# Nanobody variants against an Aerococcus HxlR-family regulator

The target is a transcriptional regulator of the HxlR family from Aerococcus.

Target sequence: MSEQHIPSLCRKFEQGFQLLGKKWNGLIIQSLLKGPLRFSELRDHIDGISDRVLTERLRELTCLGILERVTQCSDCHKYTYYALTQKGQDLETVLTSLHSWSDEWVELDK

Starting nanobody (VHH) sequence: EVQLVESGGGLVQPGGSLRLSCAASGFTFSEYFISWVRQAPGKGLEWVATIFPSGDSTDYVDSVKGRFTISRDNAKKSLYLQMNSLRAEDTAVYYCARSDFPDGPYDYRGQGTLVTVSS

The predicted pose of the binder on its target:
């Protein structure tokens, strides 16, 4: 039996899968691919997510370096948005592949 | 223009109760986290409580849990703080403050309302 049955690439893949496999995370990241959004805009984009759950997921994704808070000024008012970091943006190709697979194989019923 | 106006402060004996109000105008109230923060004489700001945009979730600093209740009425654009079992250490100027995040930073706050708890 090999002593090296879980190489470091397997551990990194497992962590990436746990990130995207947690409910809401993929949808949050997908929502932000086209640009920054405010908390309320994210909540409105994602049907069924509660304020508390969205807050916890945004905090976690920020801590993981996937998101960041960005401050913009408009009409003498400061607005703070969530935006993907480069680390988060690099997940676009993964999500695009998931969309393609889902389009072919996922059946909406039942 | 964005305005937050606190009211309801006053002098009360220890063990008493007060209800603070904050009237909001000039922004879409239901889109924001709103917090009560307080400043005791000669002290820095202390976070007291936050209410989430929908009103369904709240967080409190440990020293006020079970005594204070934060609430909001999004239709009336109003925030409230019901303070029960008041103690001398609750003496402070109380501010309502707006944020896009549950833990700040706050981009606007009112002028405050003074609460004095003294025998």
């Amino acid at each position: 039996m090999s002593e090296q049955h879980i190489p470091s690439l397997c551990r990194k893949f497992e962590q990436g899968f746990q990130l995207l496999g947690k409910k809401w995370n993929g949808l949050i990241i997908q929502s932000l691919l086209k640009g920054p959004l405010r908390f309320s805009e994210l909540r409105d984009h994602i049907d069924g997510i509660s304020d508390r759950v969205l807050t916890e997921r945004l905090r976690e994704l920020t801590c993981l370096g996937i998101l960041e808070r960005v401050t913009q000024c408009s009409d003498c008012h400061k607005y703070t948005y969530y935006a993907l970091t480069q680390k988060g943006q690099d997940l676009e190709t993964v999500l695009t592949s998931l969309h393609s697979w889902s389009d072919e194989w996922v059946e909406l019923d039942k | 223009e964005v305005q937050l106006v606190e009211s309801g402060g006053g002098l009360v004996q220890p063990g008493g109760s007060l209800r603070l109000s904050c009237a909001a105008s000039g922004f879409t109230f239901s889109e924001y986290f709103i917090s009560w923060v307080r400043q005791a004489p000669g002290k820095g700001l202390e976070w007291v409580a936050t209410i989430f945009p929908s009103g369904d979730s709240t967080d409190y600093v440990d020293s006020v849990k079970g005594r204070f209740t934060i609430s909001r009425d999004n239709a009336k654009k109003s925030l409230y703080l019901q303070m029960n079992s008041l103690r001398a250490e609750d003496t402070a100027v109380y501010y309502c403050a707006r944020s896009d995040f549950p833990d700040g930073p706050y981009d606007y706050r009112g002028q405050g309302t003074l609460v004095t708890v003294s025998s």

Numbering is sequential along each chain and follows no antibody scheme. The target's site spans a helical face (F39, S40, R43, D51, R52, T55, R59), the loop residue R38, and strands carrying R69, T71, H77 to T80 and Y82. It is rich in arginine, with aromatic side chains among the charges. The starting binder meets the helical face with CDR1 and CDR2, while CDR3 reaches the strands.

All structures and binding effects here are computed, and none has been measured.

## 1. Y32K/S54I

In the starting design, binder Y32 in CDR1 hydrogen-bonds to target R38, and binder S54 in CDR2 bonds to target D51 through both side chain and backbone. The pair of edits is predicted to weaken binding greatly, and no reliable pose emerges. Lysine may be repelled by target R38, and isoleucine lacks the serine hydroxyl, but the two effects cannot be separated.

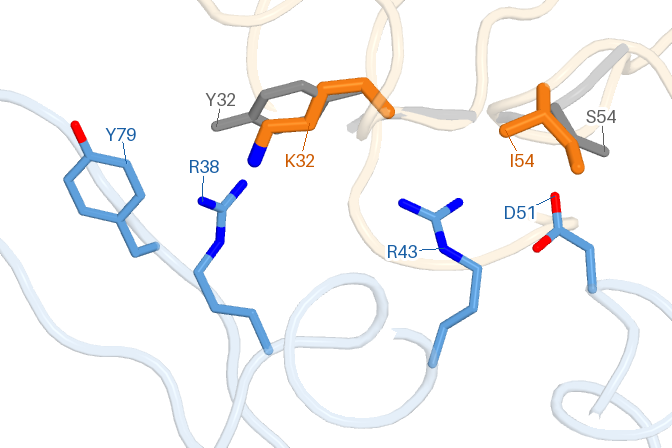
Y32K/S54I laid onto the earlier pose, with old side chains gray, new ones orange, and target R38, R43, D51 and Y79 blue. These views use one predicted model apiece and draw its polar contacts as dashes; only those that persist from model to model count as bonds in the text.

## 2. Y32D

This edit replaces only the tyrosine that bonds to target R38. Predicted binding is about the same, so the starting design stays. The pose shifts: binder D32 forms a salt bridge with target R69, and the binder's N-terminus reaches target C76 and K78. Losses elsewhere, including binder F33 against target F39, may cancel these gains.

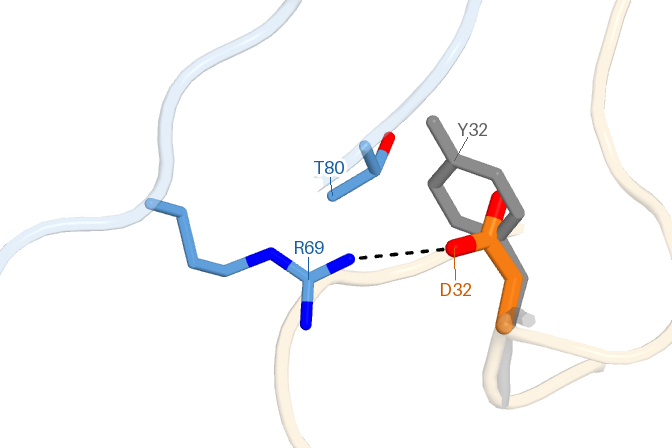
Y32D near target R69 and T80, with the old binder laid onto the new pose.

## 3. F52S/F101Y

Binder F52 in CDR2 lies against target D51, R52 and T55, and binder F101 in CDR3 against target R69, T80 and Y82. Together the edits are predicted to weaken binding. The variant cannot be placed with confidence. Serine would give up the ring's broad packing surface, though the added hydroxyl at 101 may also matter.

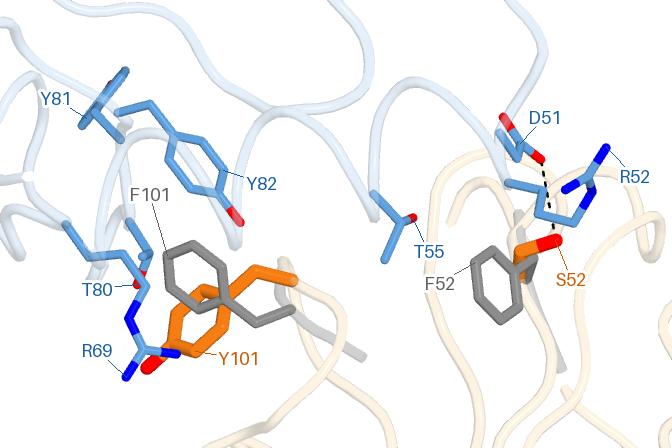
F52S/F101Y with target D51, R52, T55, R69, T80 and Y82.

## 4. E31D/S54R

Binder E31 in CDR1 forms a salt bridge with target R38 and touches S40, while binder S54 hydrogen-bonds to target D51. This variant is predicted to strengthen binding and becomes the best design so far.

The shorter D31 still touches target S40 but pairs with R43, which also gains a bond from the backbone of binder S30. Binder R54 keeps the backbone bond to target D51, adds a salt bridge to it and bonds to the backbone of target I49, although it sits near the like charge of R43. Either new charge pair could account for the gain.

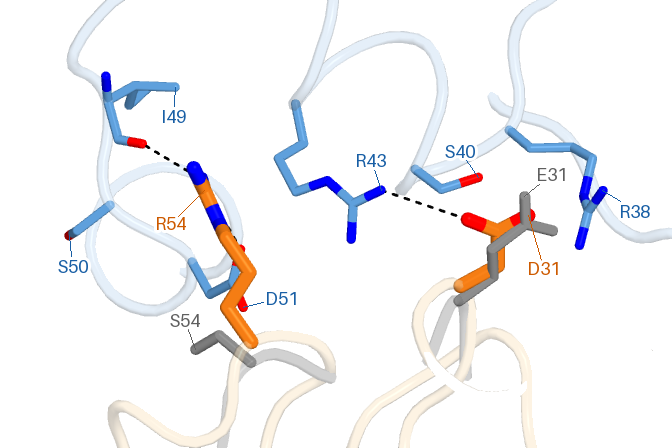
E31D/S54R with target R38, S40, R43, I49 and D51.

## 5. F52D/R54W

Binder F52 and R54 both touch target D51, with F52 also covering target R52 and T55. Replacing both is predicted to weaken binding sharply. No dependable pose results. Aspartate would probably be repelled by target D51, and tryptophan cannot supply the arginine's salt bridge.

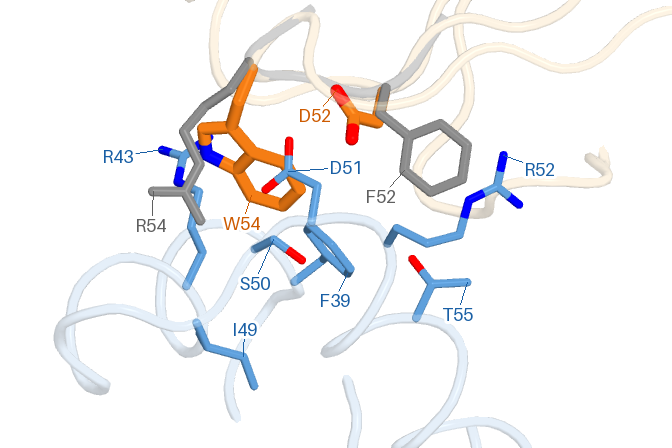
F52D/R54W laid onto the earlier pose, near target F39, R43, D51, R52 and T55.

## 6. R54S/Y106F

Binder R54, which contacts target R43, I49 and D51, returns to serine, while Y106 in CDR3 has no lasting contact to lose. Predicted binding is essentially unchanged, and neither edit is kept. S54 again hydrogen-bonds to target D51, and F106 finds no steady partner. This suggests that E31D supplies much of the gain in variant 4, although Y106F keeps the comparison from being exact.

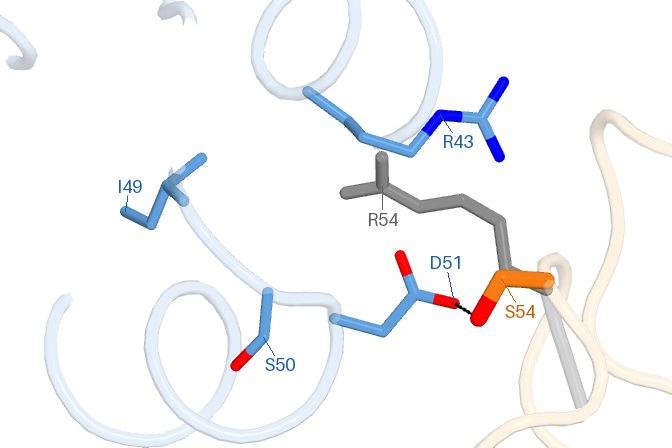
R54S beside target R43, I49, S50 and D51.

## 7. S57Q

Binder S57 in CDR2 rests against target R52 and hydrogen-bonds to it. This single edit is predicted to weaken binding severely, leaving the pose uncertain. Glutamine can also form hydrogen bonds, so its greater length is the likelier problem: there may be room for only a small side chain beside target R52.

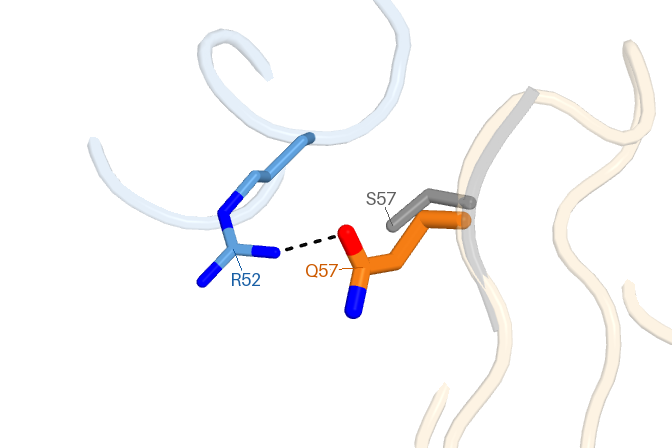
S57Q next to target R52.

## 8. Y32F/F101I

Binder Y32 hydrogen-bonds to target R38, and binder F101 leans on target R69, T80 and Y82. The combination is predicted to strengthen binding, and both edits are carried forward.

F32 now packs against target Y79, while I101 keeps the neighbors of the ring it replaces. Binder D103 gains a salt bridge with target R59, though binder D100 loses its bridge to target R38 and binder P53 leaves target F39. A smaller residue at 101 may let CDR3 settle more comfortably, but neither edit can be credited alone.

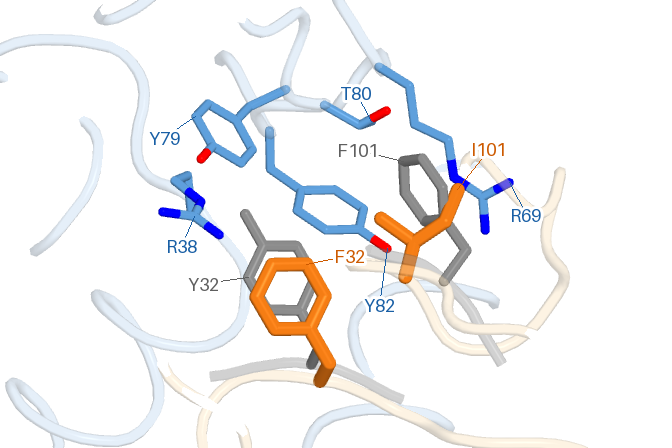
Y32F/F101I with target R38, R69, Y79, T80 and Y82.

## 9. R54D/I101F

Binder R54 pairs with target D51, and binder I101 sits against target R69, T80 and Y82. Binding is predicted to weaken with these edits. D54 keeps the backbone bond but puts a negative charge beside target D51, while F101 touches target R59, R69 and Y82. Both the repulsion and the restored bulk are plausible costs.

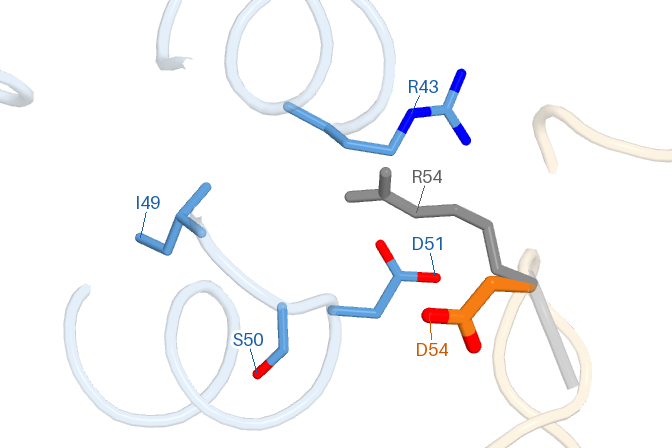
R54D beside target R43, I49, S50 and D51.

## 10. S57T/Y108R

Binder S57 touches target R52, and binder Y108 in CDR3 hydrogen-bonds to target H77. The variant is predicted to weaken binding. Both new residues keep those contacts, but the backbone of binder T58 loses its bond to target R52. Threonine's extra methyl may crowd this spot, in line with S57Q, and another arginine may suit the basic site poorly.

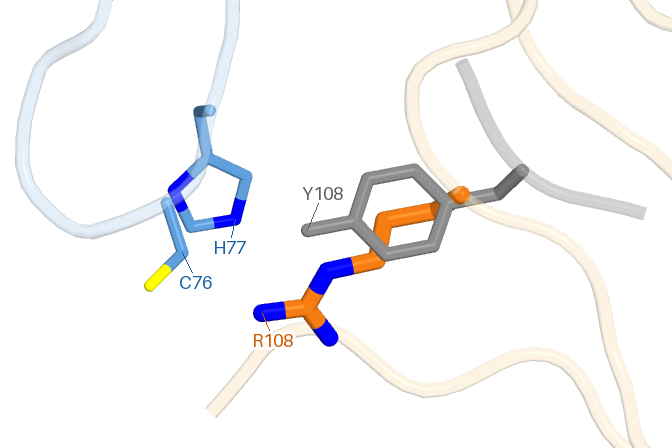
Y108R with target C76 and H77.

## 11. D59Y/P102N

Binder D59 in CDR2 forms a salt bridge with target R52, and binder P102 in CDR3 rests on target T55. Binding is predicted to weaken greatly, and the modelling gives no trustworthy pose. Tyrosine trades charge for bulk, while losing proline may loosen CDR3. Which matters more is unresolved.

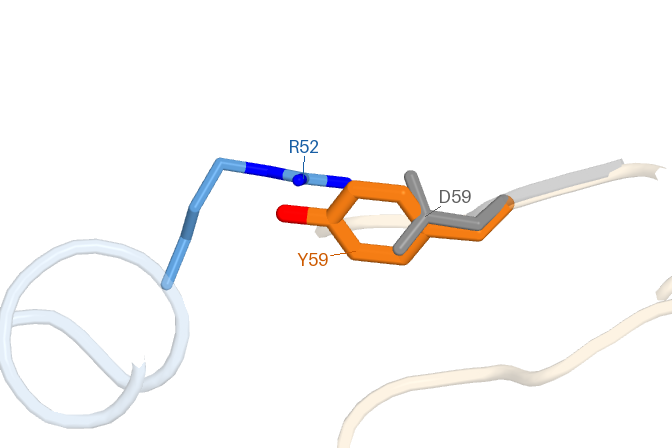
D59Y laid onto the earlier pose, next to target R52.

## 12. F52D/D59E

Binder F52 covers target D51, R52 and T55, and binder D59 pairs with that same R52. These edits are predicted to weaken binding. D52 touches only the like-charged target D51, E59 turns to target R59, and binder T58 loses its backbone bond to target R52. Lost aromatic packing and charge repulsion probably contribute, though the longer acid at 59 may share the cost.

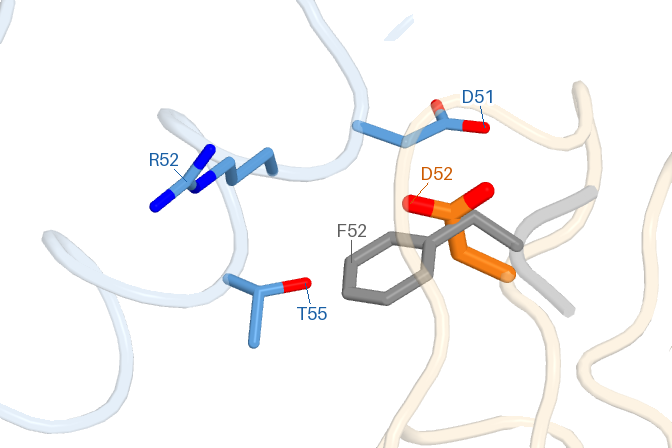
F52D with target D51, R52 and T55.

## 13. D31S/F52Y

Binder D31 touches target S40 and pairs with R43, while binder F52 lies across target D51, R52 and T55. The prediction is that binding weakens. Y52 keeps the ring's contacts, whereas S31 only grazes target S40 and R43. The missing salt bridge is the more visible explanation, but a penalty from the tyrosine hydroxyl cannot be excluded.

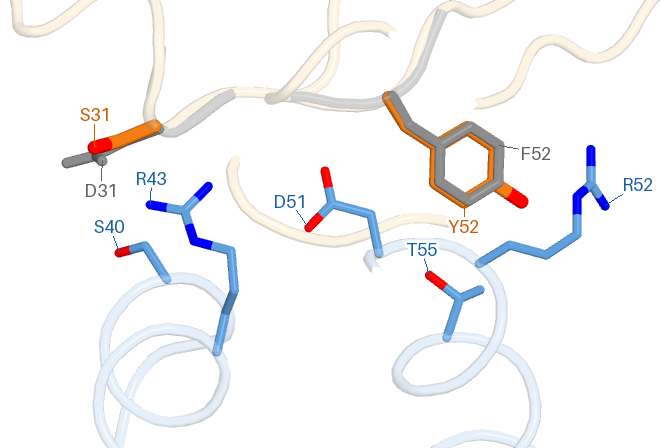
D31S/F52Y with target S40, R43, D51, R52 and T55.

## 14. F33V/F52S

Binder F33 in CDR1 packs against target F39, and binder F52 against target D51, R52 and T55. Shrinking both is predicted to weaken binding by a wide margin. No convincing pose is found, plausibly because valine and serine cannot cover the helical face as the two rings do.

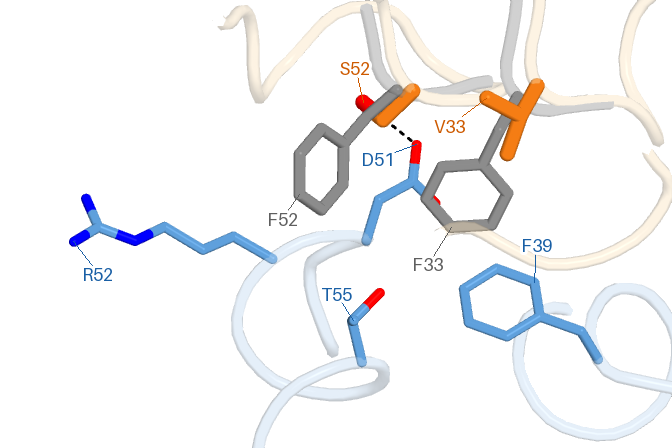
F33V/F52S with target F39, D51, R52 and T55.

## 15. I101G

Binder I101 contacts target R69, T80 and Y82, and glycine removes its side chain. The edit is predicted to strengthen binding and joins the best design so far.

G101 itself makes no persistent contact. Around it, binder D100 regains its salt bridge with target R38, the backbone of binder G104 bonds to target R69, and binder P53 returns to target F39. Binder F32 leaves target Y79, and binder Y108 loses its hydrogen bond to target H77. Glycine's small size or backbone freedom probably lets neighboring residues fit better, outweighing the lost packing.

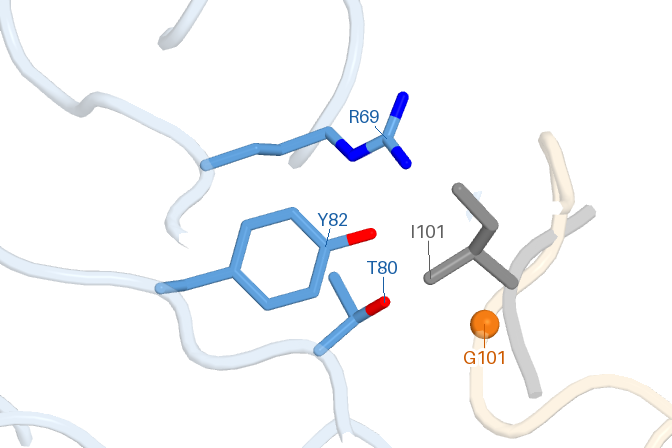
I101G with target R69, T80 and Y82.

## 16. D59Q

Binder D59 forms a salt bridge with target R52. A neutral glutamine leaves predicted binding about level and is not kept. Q59 has no stable partner and binder T58 loses its bond to target R52, but binder D56 gains packing and a hydrogen bond with target D51. The salt bridge appears dispensable, perhaps because CDR2 compensates nearby.

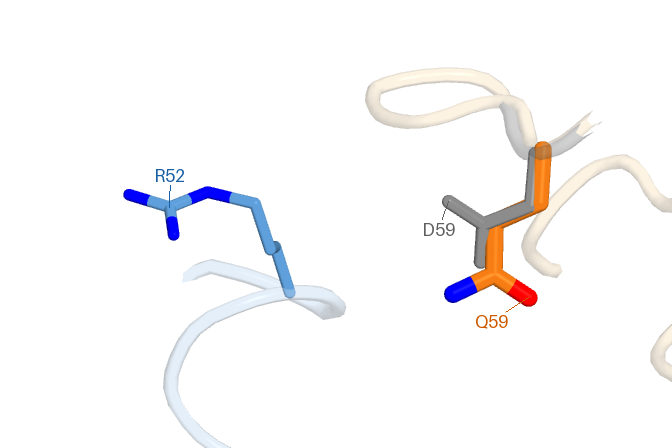
D59Q next to target R52.

## 17. D100K/Y106W

Binder D100 pairs with target R38, touches Y79 and bonds to the backbone of T80. Binder Y106 only brushes target K78. The edits are predicted to weaken binding drastically. The binder adopts a different pose, with K100 against target D51 and no steady contact for W106. Charge reversal beside target R38 is a likely cause, although tryptophan's bulk may contribute.

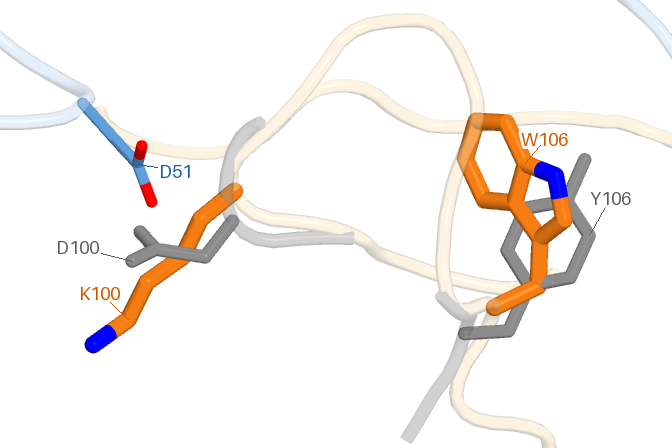
D100K/Y106W and target D51, with the old binder laid onto the new pose.

## 18. R54K/D100Q

Binder R54 and D100 form salt bridges with target D51 and R38, respectively. Changing both is predicted to weaken binding greatly. Q100 still lies along target K78 to T80 but no longer pairs with R38. K54 keeps the backbone bond to target D51 without the salt bridge, and binder S30 and P53 lose contacts too. Since serine is tolerated at 54, the lost charge at 100 is the stronger suspect, though it is not tested alone.

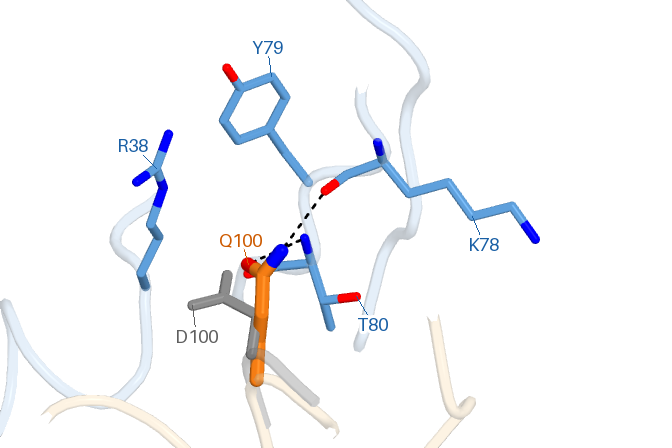
D100Q with target R38, K78, Y79 and T80.

## The final design and what the target favors

The best design overall is variant 15, which carries E31D/Y32F/S54R/I101G along its path, a net change of E31D/Y32F/S54R/F101G. It is predicted to bind far more strongly than the start, and its interface is modelled with confidence.

Final sequence: EVQLVESGGGLVQPGGSLRLSCAASGFTFSDFFISWVRQAPGKGLEWVATIFPRGDSTDYVDSVKGRFTISRDNAKKSLYLQMNSLRAEDTAVYYCARSDGPDGPYDYRGQGTLVTVSS

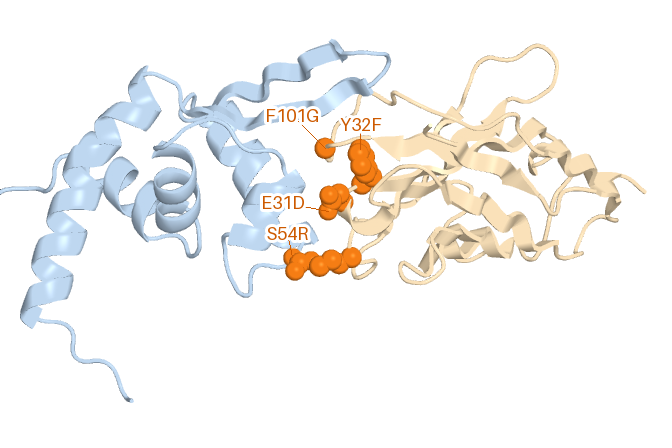
The whole final complex, with the target pale blue, the binder pale orange, and side chains that differ from the start as orange spheres.

The predictions favor acids facing the target's arginines, especially binder D31 at target R43 and binder D100 at target R38. Binder D103 and D59 also pair with target R59 and R52, respectively, although glutamine serves about as well at binder position 59.

On the helical face, they favor phenylalanine at binder 33, against target F39, and at binder 52, across target D51, R52 and T55. Every variant replacing F52 fares worse, though each carries a second edit. Binder 57 does best as a small serine, and 54 accepts arginine or serine, both of which bond to target D51. In CDR3, glycine at 101 is preferred to a packing side chain, apparently because of the contacts its neighbors can then make.

The predictions argue against a longer side chain at binder 57. On the evidence of paired edits, they also discourage acids at binder 52 or 54, large hydrophobic residues at 54, and loss of the negative charge at 31 or 100.